# Fitting a minibinder against a rhodanese domain protein

A phenylalanine sits on a helix of this target, a rhodanese domain-containing protein from Streptosporangiales. Around it lie valines, the isoleucines of a nearby strand and a glutamate, making a mostly hydrophobic site with a negative charge to one side. Here a 93-residue minibinder is varied against that site, with each candidate compared to the working design, the best one so far. All the structures and binding effects described are computed, and none has been measured.

Target sequence: MTPGQARAVAEEFFNGVRPLTQALEVVVYGFKDGYVAWGREPGPEDPFTPPDIAGSGCIVIDGATGAIAIRPLLSPETVAAQWPG

Starting binder: SPKEIMKQIYKAKMESQLSSVSEEDKKELMKMFDDVLEDPEEYAEKFIDRLEEILSKYKNVDIKPFKLILEDLRKKFITGDYSFLFPFANLNQ

Modelled complex:
């Protein structure tokens, strides 16, 4: 799976039913086994700071299969290090 | 395959909406949702009927987000439009 495909998957997951006025900013982090992606409110400050939106979570996209797992919203480095656990 | 990726997206979307229901109810609904993913026109009504029945046990769970996900899935199935998975699909011509 390419980074572009992973972004498209994440965009559809987080924004697929959202109107443009409520669209989240999707951030994608690549690692050796796939991608970690999350959505955040469009913000002026730091695009790599995890959002403070409670209950949102992040997803991990398996680079080989495209399988999606929902994980707690932690730093992408932490989520990737714990993967597949 | 694009169809399998689409199924993974909608499966994850549906599962994320069930975070406040019991694991037993989530497991039952997700098994039924697998059928919806194979044939939305045949199984979507059965899924909604069971979902309403289960959600009646949870007084604060709104069914509207579930219906939005199903409507979006049905649109994708009817049109066969998986183009959202191919932002670089012109590399496949």
């Amino acid at each position: 799976m390419t980074p572009g495909q992973a972004r498209a998957v994440a965009e559809e997951f987080f924004n697929g039913v959202r109107p443009l006025t409520q669209a989240l900013e999707v951030v994608v982090y690549g690692f050796k086994d796939g991608y970690v992606a999350w959505g955040r409110e469009p913000g002026p400050e730091d695009p790599f700071t995890p959002p403070d939106i409670a209950g949102s979570g992040c997803i991990v996209i398996d680079g080989a299969t495209g399988a999606i797992a929902i994980r707690p919203l932690l730093s992408p480095e932490t989520v990737a290090a714990q993967w597949p656990g | 395959s694009p169809k399998e990726i689409m199924k993974q997206i909608y499966k994850a979307k549906m599962e994320s909406q069930l975070s406040s229901v019991s694991e037993e109810d989530k497991k039952e609904l997700m098994k039924m949702f697998d059928d919806v993913l194979e044939d939305p026109e045949e199984y979507a009504e059965k899924f909604i009927d069971r979902l309403e029945e289960i959600l009646s046990k949870y007084k604060n769970v709104d069914i509207k987000p579930f219906k939005l996900i199903l409507e979006d899935l049905r649109k994708k199935f009817i049109t066969g439009d998986y183009s959202f998975l191919f932002p670089f699909a012109n590399l496949n011509q």

The phenylalanine is the target's Phe13. The binder's first helix lies across it, touching it with Ile9, Ala12 and Lys13, while Ile9 and Ala12 also reach the target's Ile68. The target's Glu12 takes a hydrogen bond from the binder's Tyr10 and forms a salt bridge with Lys76 on the binder's fourth helix. Substitutions always refer to the binder.

## The margins of the interface

With I5K+D39N+I78S, predicted affinity falls. The binder's Ile5 only grazes the target's Met1 and Val9, and its Asp39 and Ile78 have no lasting contact with the target. The candidate yields no reliable pose, and the loss can't be assigned to any one substitution.

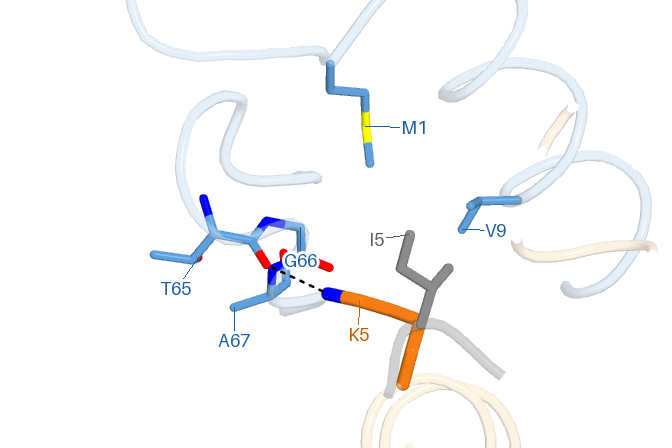
I5K near the target's Met1, Val9 and Gly66, with the old side chain in gray, the new one in orange and target residues in blue. The close-ups each come from a single predicted structure, whose polar contacts are dashed; the text counts only contacts that most of the models share.

Y82F scores level with the working design. Removing the hydroxyl from this binder loop residue changes little, presumably because neither ring holds on to the target.

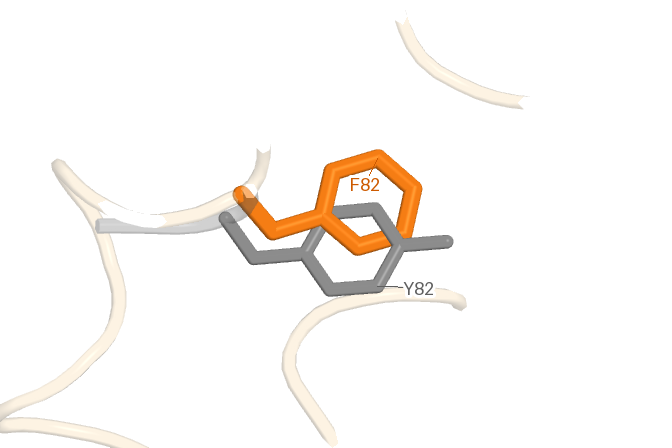
Y82F, with no target residue close enough to be drawn.

## The first helix and its neighbors

I9Y+K13R+F84L is predicted to impair binding. It alters the binder's Ile9, nestled among the target's Val9, Glu12, Phe13 and Ile68, along with Lys13, which bonds to the backbone of the target's Glu12, and Phe84, which rests against that glutamate. Tyrosine may be too bulky for the isoleucine's place, but there is no dependable pose to check.

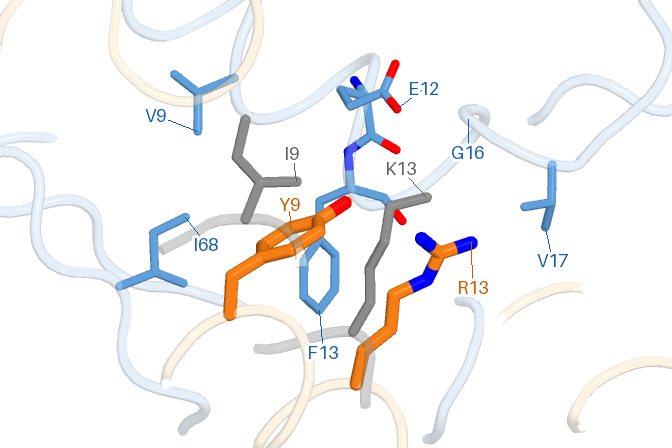
I9Y and K13R beside the target's Val9, Glu12, Phe13 and Ile68.

The model also finds I5P+I9V+L68M less likely to bind, and cannot place it with confidence. Valine trims a carbon from the binder's well-packed Ile9, proline can disturb a helix, and methionine replaces a leucine that just brushes the target's Val17. Any of them could contribute.

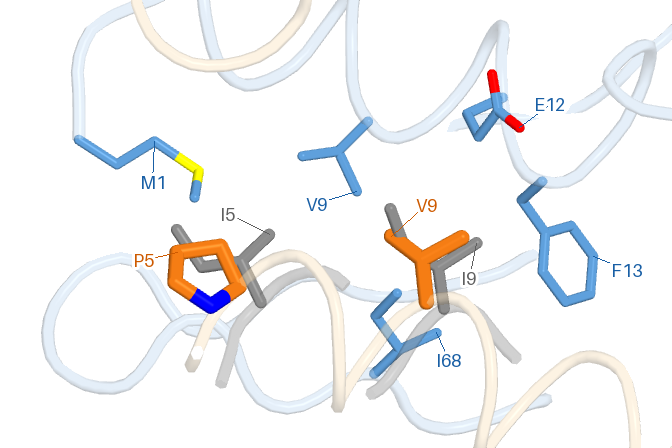
I9V and I5P near the target's Met1, Val9, Phe13 and Ile68.

Predicted affinity drops sharply for S16L+D72Y+K76N. Asparagine cannot keep the salt bridge from the binder's Lys76 to the target's Glu12, which is one plausible cause. However, larger side chains also arrive at binder position 72, against the target's Val17, and position 16, near its Phe13 and Ile70. No trustworthy pose emerges to separate these effects.

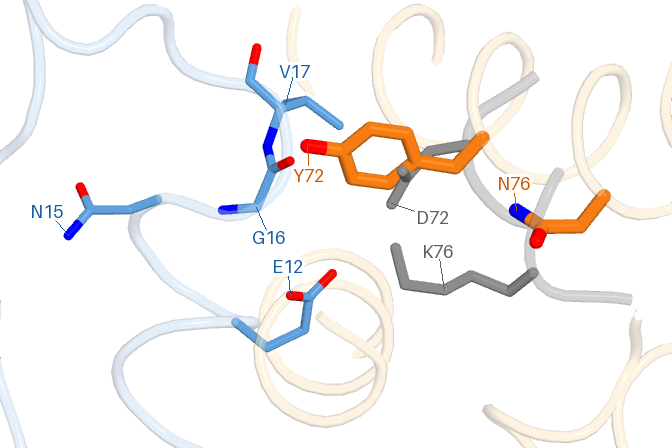
D72Y and K76N near the target's Glu12 and Val17, with the variant laid onto the earlier design's pose.

I9R alone scores below the working design, and the pose becomes uncertain. Arginine might seem a natural partner for the target's Glu12, but the isoleucine it replaces also fits against the target's Val9, Phe13 and Ile68. The likely lesson is that a long, charged side chain suits this greasy hollow poorly.

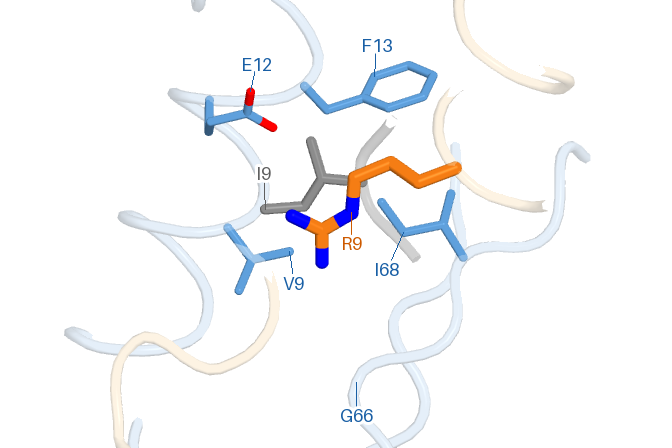
I9R among the target's Val9, Glu12, Phe13 and Ile68.

K13R+S16M+I78E leaves predicted affinity about where it was. The binder's Arg13 bonds to the backbone of the target's Glu12 and Phe13, where lysine bonded only to Glu12. Its Met16 settles against the target's Phe13 and Ile70, which serine hardly reached, and Glu78 stays out of contact. Meanwhile the binder's Tyr10 loses its hydrogen bond to the target's Glu12, perhaps offsetting the gains.

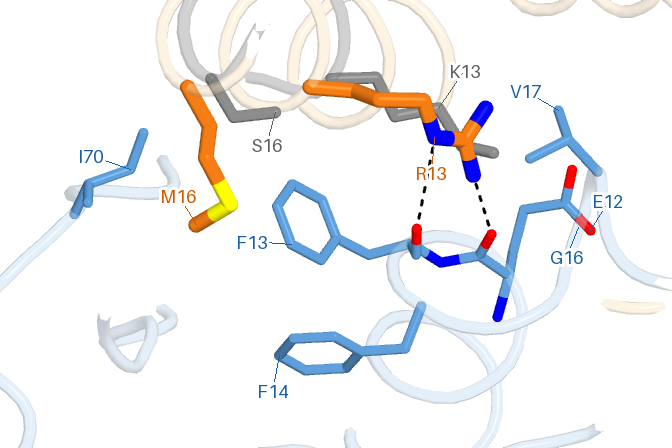
K13R and S16M beside the target's Glu12, Phe13 and Ile70.

S16F likewise makes no real difference to predicted binding. The new ring lies against the target's Phe13 and Ile70, a sensible hydrophobic match, but the binder's Ile9 slips off Phe13. In this setting, one contact may simply be traded for another.

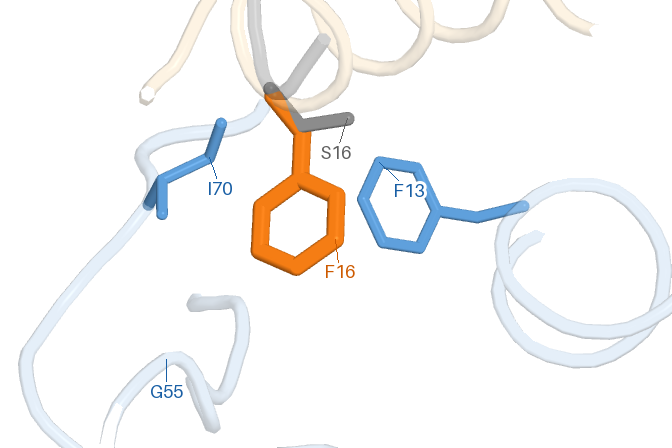
S16F beside the target's Phe13, Gly55 and Ile70.

I5L+A12I+S16V is far less likely to bind, by the model, and has no credible pose. The binder's Ala12 sits directly against the target's Phe13 and Ile68, so isoleucine there could wedge the surfaces apart. Isoleucine and valine are also poorer helix formers than alanine. These remain suspicions, since none of the substitutions is tested alone here.

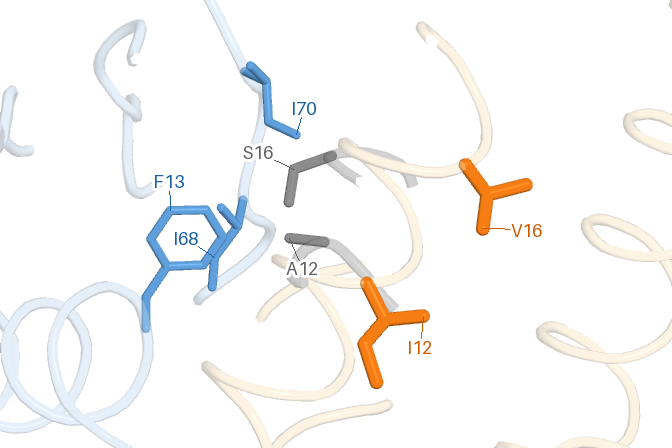
A12I and S16V near the target's Phe13, Ile68 and Ile70, with the variant laid onto the earlier design's pose.

## Around the target's Phe13 and Val17

Predicted affinity falls with K13N, which leaves the model unsure of the pose. The binder's lysine lays its carbon chain along the target's Phe13 and bonds to the backbone of Glu12 with its tip. Asparagine can donate hydrogen bonds too, but is probably too short to do both jobs.

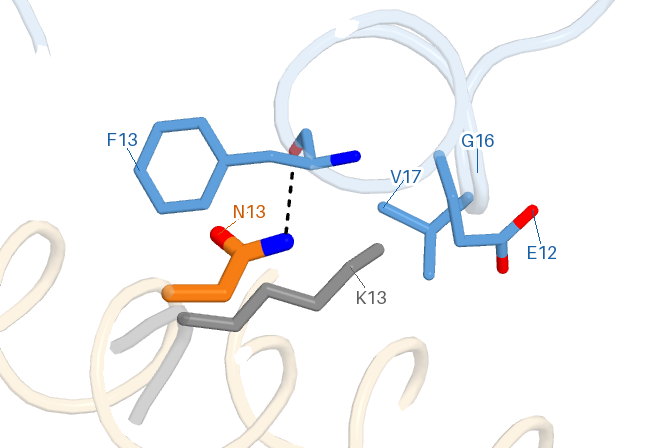
K13N near the target's Glu12, Phe13 and Val17.

K13R+M32E+D72V scores far above the working design and takes its place. The binder's Asp72 had put a negative charge close to the target's Glu12, and valine removes it while keeping the contact with the target's Val17. Arg13 leans on the target's Phe13 without lysine's backbone bond, and Glu32 stays clear of the target. Elsewhere, the binder's Tyr10 now presses against the target's Glu12, while its Gln8 leaves the target's Ala67 and Ile68. Relief of charge repulsion is an appealing explanation, though D72V is not isolated.

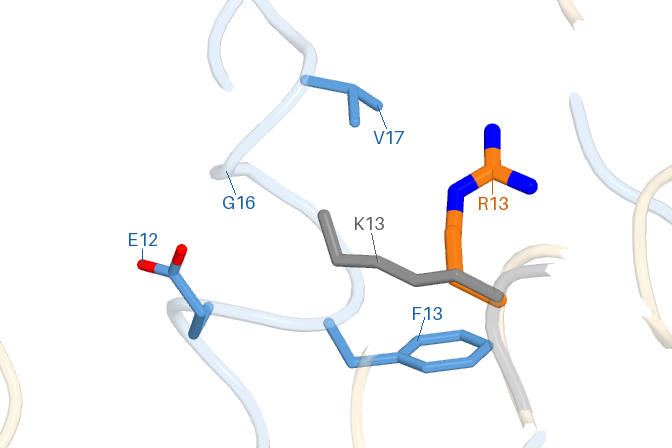
K13R beside the target's Glu12, Phe13 and Val17.

On this new background, S16F is predicted to improve binding, and it is carried forward. Where serine made only glancing contact, the ring covers the target's Phe13 and Ile70 and extends to Gly57. The binder's Arg13 gains a hydrogen bond to the backbone of the target's Phe13, its Ile69 meets the target's Val17, and its Phe88 reaches the target's Met1. The same substitution was neutral earlier, so its value appears to depend on the residues around it.

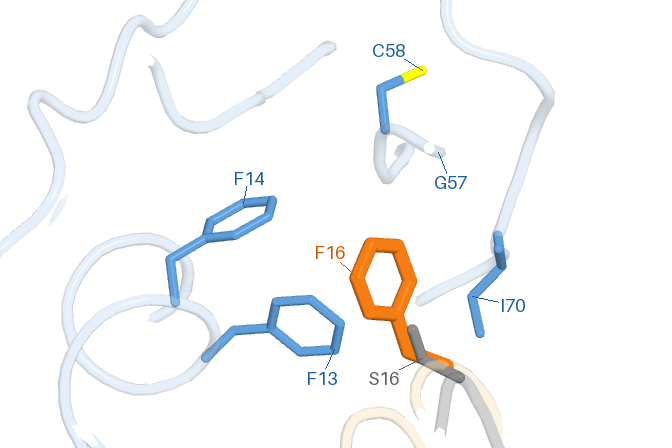
S16F against the target's Phe13, Gly57 and Ile70.

R13I brings a steep fall in predicted affinity, and no convincing pose remains. Isoleucine is hydrophobic enough for the target's Phe13, but its side chain cannot replace arginine's hydrogen bond to that residue's backbone. Together with the asparagine result, this suggests that binder position 13 needs both length and a polar, positive tip.

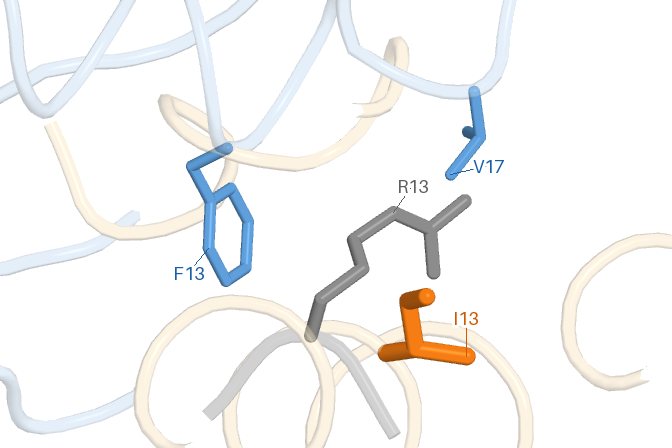
R13I near the target's Phe13 and Val17, with the variant laid onto the earlier design's pose.

## The rim, the loops and the outer surface

Predicted affinity rises with I5K, which joins the working design. The binder's Ile5 has no stable target contact at this point, whereas lysine skims the target's Met1, Val9 and Gly66. The binder's Gln8 also gains a hydrogen bond to the backbone of Gly66. A flexible, water-friendly side chain may suit this edge better. The first candidate's loss may therefore have come from its other substitutions or from the different background.

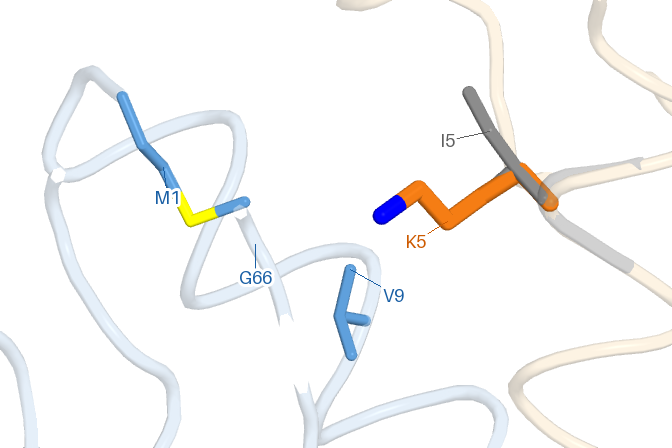
I5K near the target's Met1, Val9 and Gly66.

I69Y is predicted to weaken binding. Tyrosine touches the target's Val17 just as isoleucine does, and the binder's Arg13 even adds a hydrogen bond to the backbone of the target's Phe14. The contacts don't explain the decline.

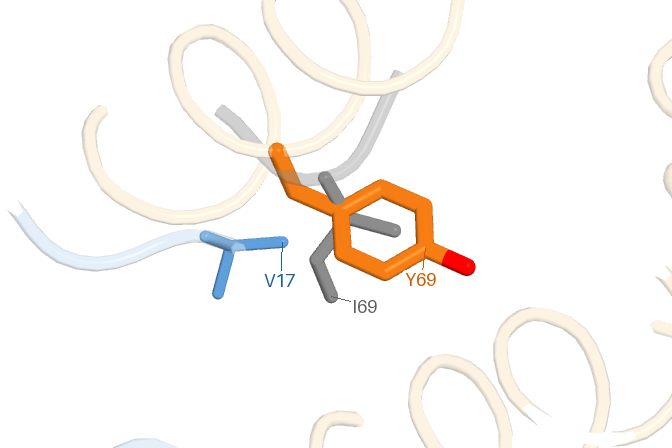
I69Y beside the target's Val17.

E23S+E41D+D49K scores on a par with the working design. These positions lie on the binder's second and third helices and make no steady contact with the target before or after. The bond from the binder's Gln8 to the target's Gly66 disappears at no evident cost, so it may not be essential.

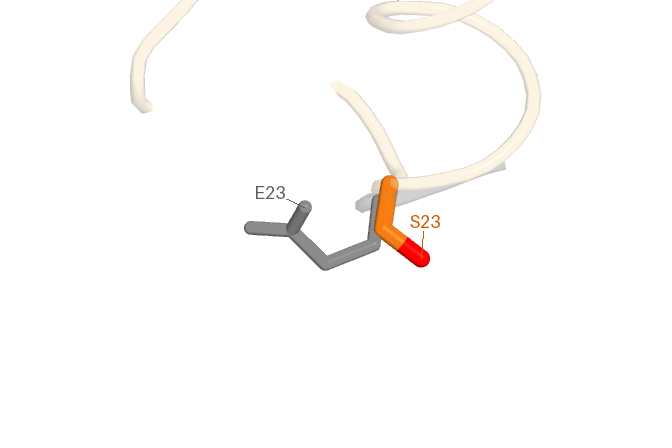
E23S, with no target residue near enough to appear.

For E42K, predicted affinity is essentially unchanged. The charge reversal falls on the binder's third helix, where neither side chain engages the target.

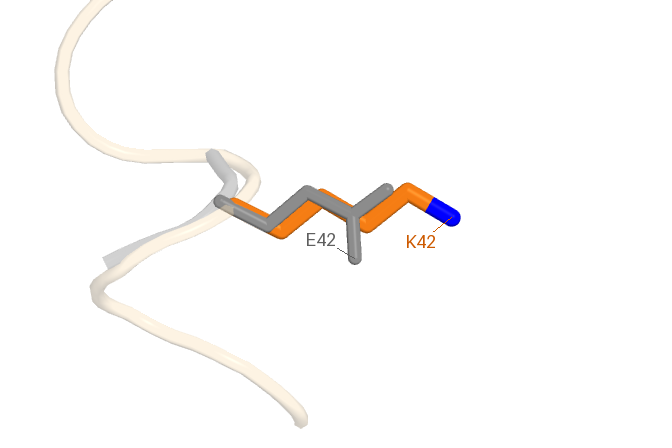
E42K, with no target residue within drawing range.

By the model, F84Y is about as likely to bind as the working design. The ring still rests on the target's Glu12, and the new hydroxyl forms a hydrogen bond to it, but the binder's Pro87 loses touch with the target's Ala8. That loss, or the cost of displacing water from the glutamate, may cancel the benefit.

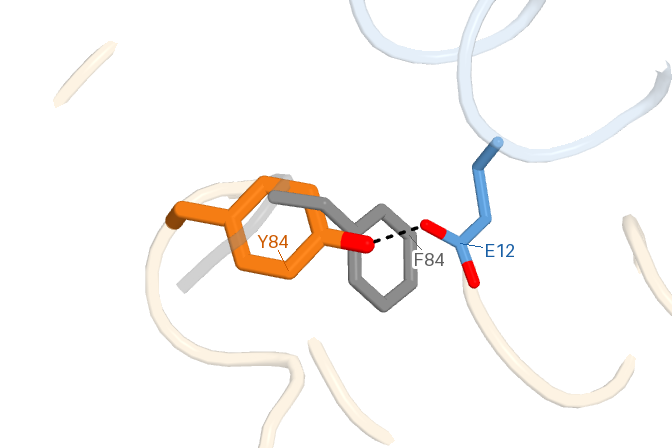
F84Y beside the target's Glu12, with the old binder laid onto the new pose.

E15R neither raises nor lowers predicted affinity appreciably. Glutamate and arginine both lie against the target's Ile70, so this binder position probably contributes through its carbon chain, whatever the charge at the end.

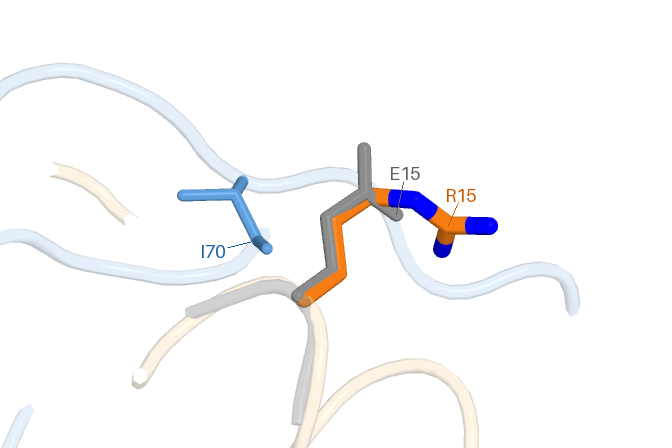
E15R against the target's Ile70.

## What this target wants

The best design overall carries I5K+K13R+S16F+M32E+D72V. It scores far above the starting binder, and its interface is predicted with confidence.

Final binder: SPKEKMKQIYKARMEFQLSSVSEEDKKELMKEFDDVLEDPEEYAEKFIDRLEEILSKYKNVDIKPFKLILEVLRKKFITGDYSFLFPFANLNQ

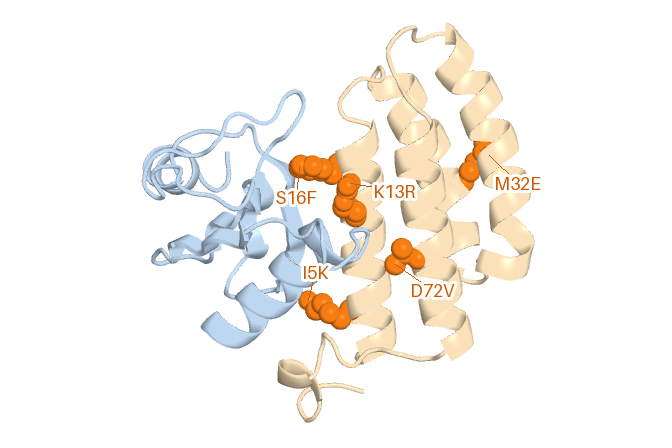
The final complex, with the target in pale blue, the binder in pale orange and the side chains that differ from the start as orange spheres.

The predictions favor a helix that surrounds the target's Phe13 and covers its Ile68 and Ile70. On the binder, that means isoleucine at position 9, a small alanine at 12, a long basic residue such as arginine at 13 and, in the right background, phenylalanine at 16. Lysine is preferred at the edge position 5.

Beside that core, the favored binder meets the target's Val17 with compact hydrophobic side chains, Ile69 and Val72. It attends to the target's Glu12 with a hydrogen bond from Tyr10, a salt bridge from Lys76 and the ring of Phe84. The binder's Pro87 and Phe88 cover the early part of the target's helix.

The single substitutions argue against arginine at binder position 9, asparagine or isoleucine at 13, and tyrosine at 69. More tentatively, the combinations warn against enlarging the binder's Ala12, giving up its Lys76 or leaving a negative charge at 72, next to the target's Glu12. Candidates that change only positions away from the interface make little predicted difference, and an extra hydrogen bond does not by itself ensure higher predicted affinity.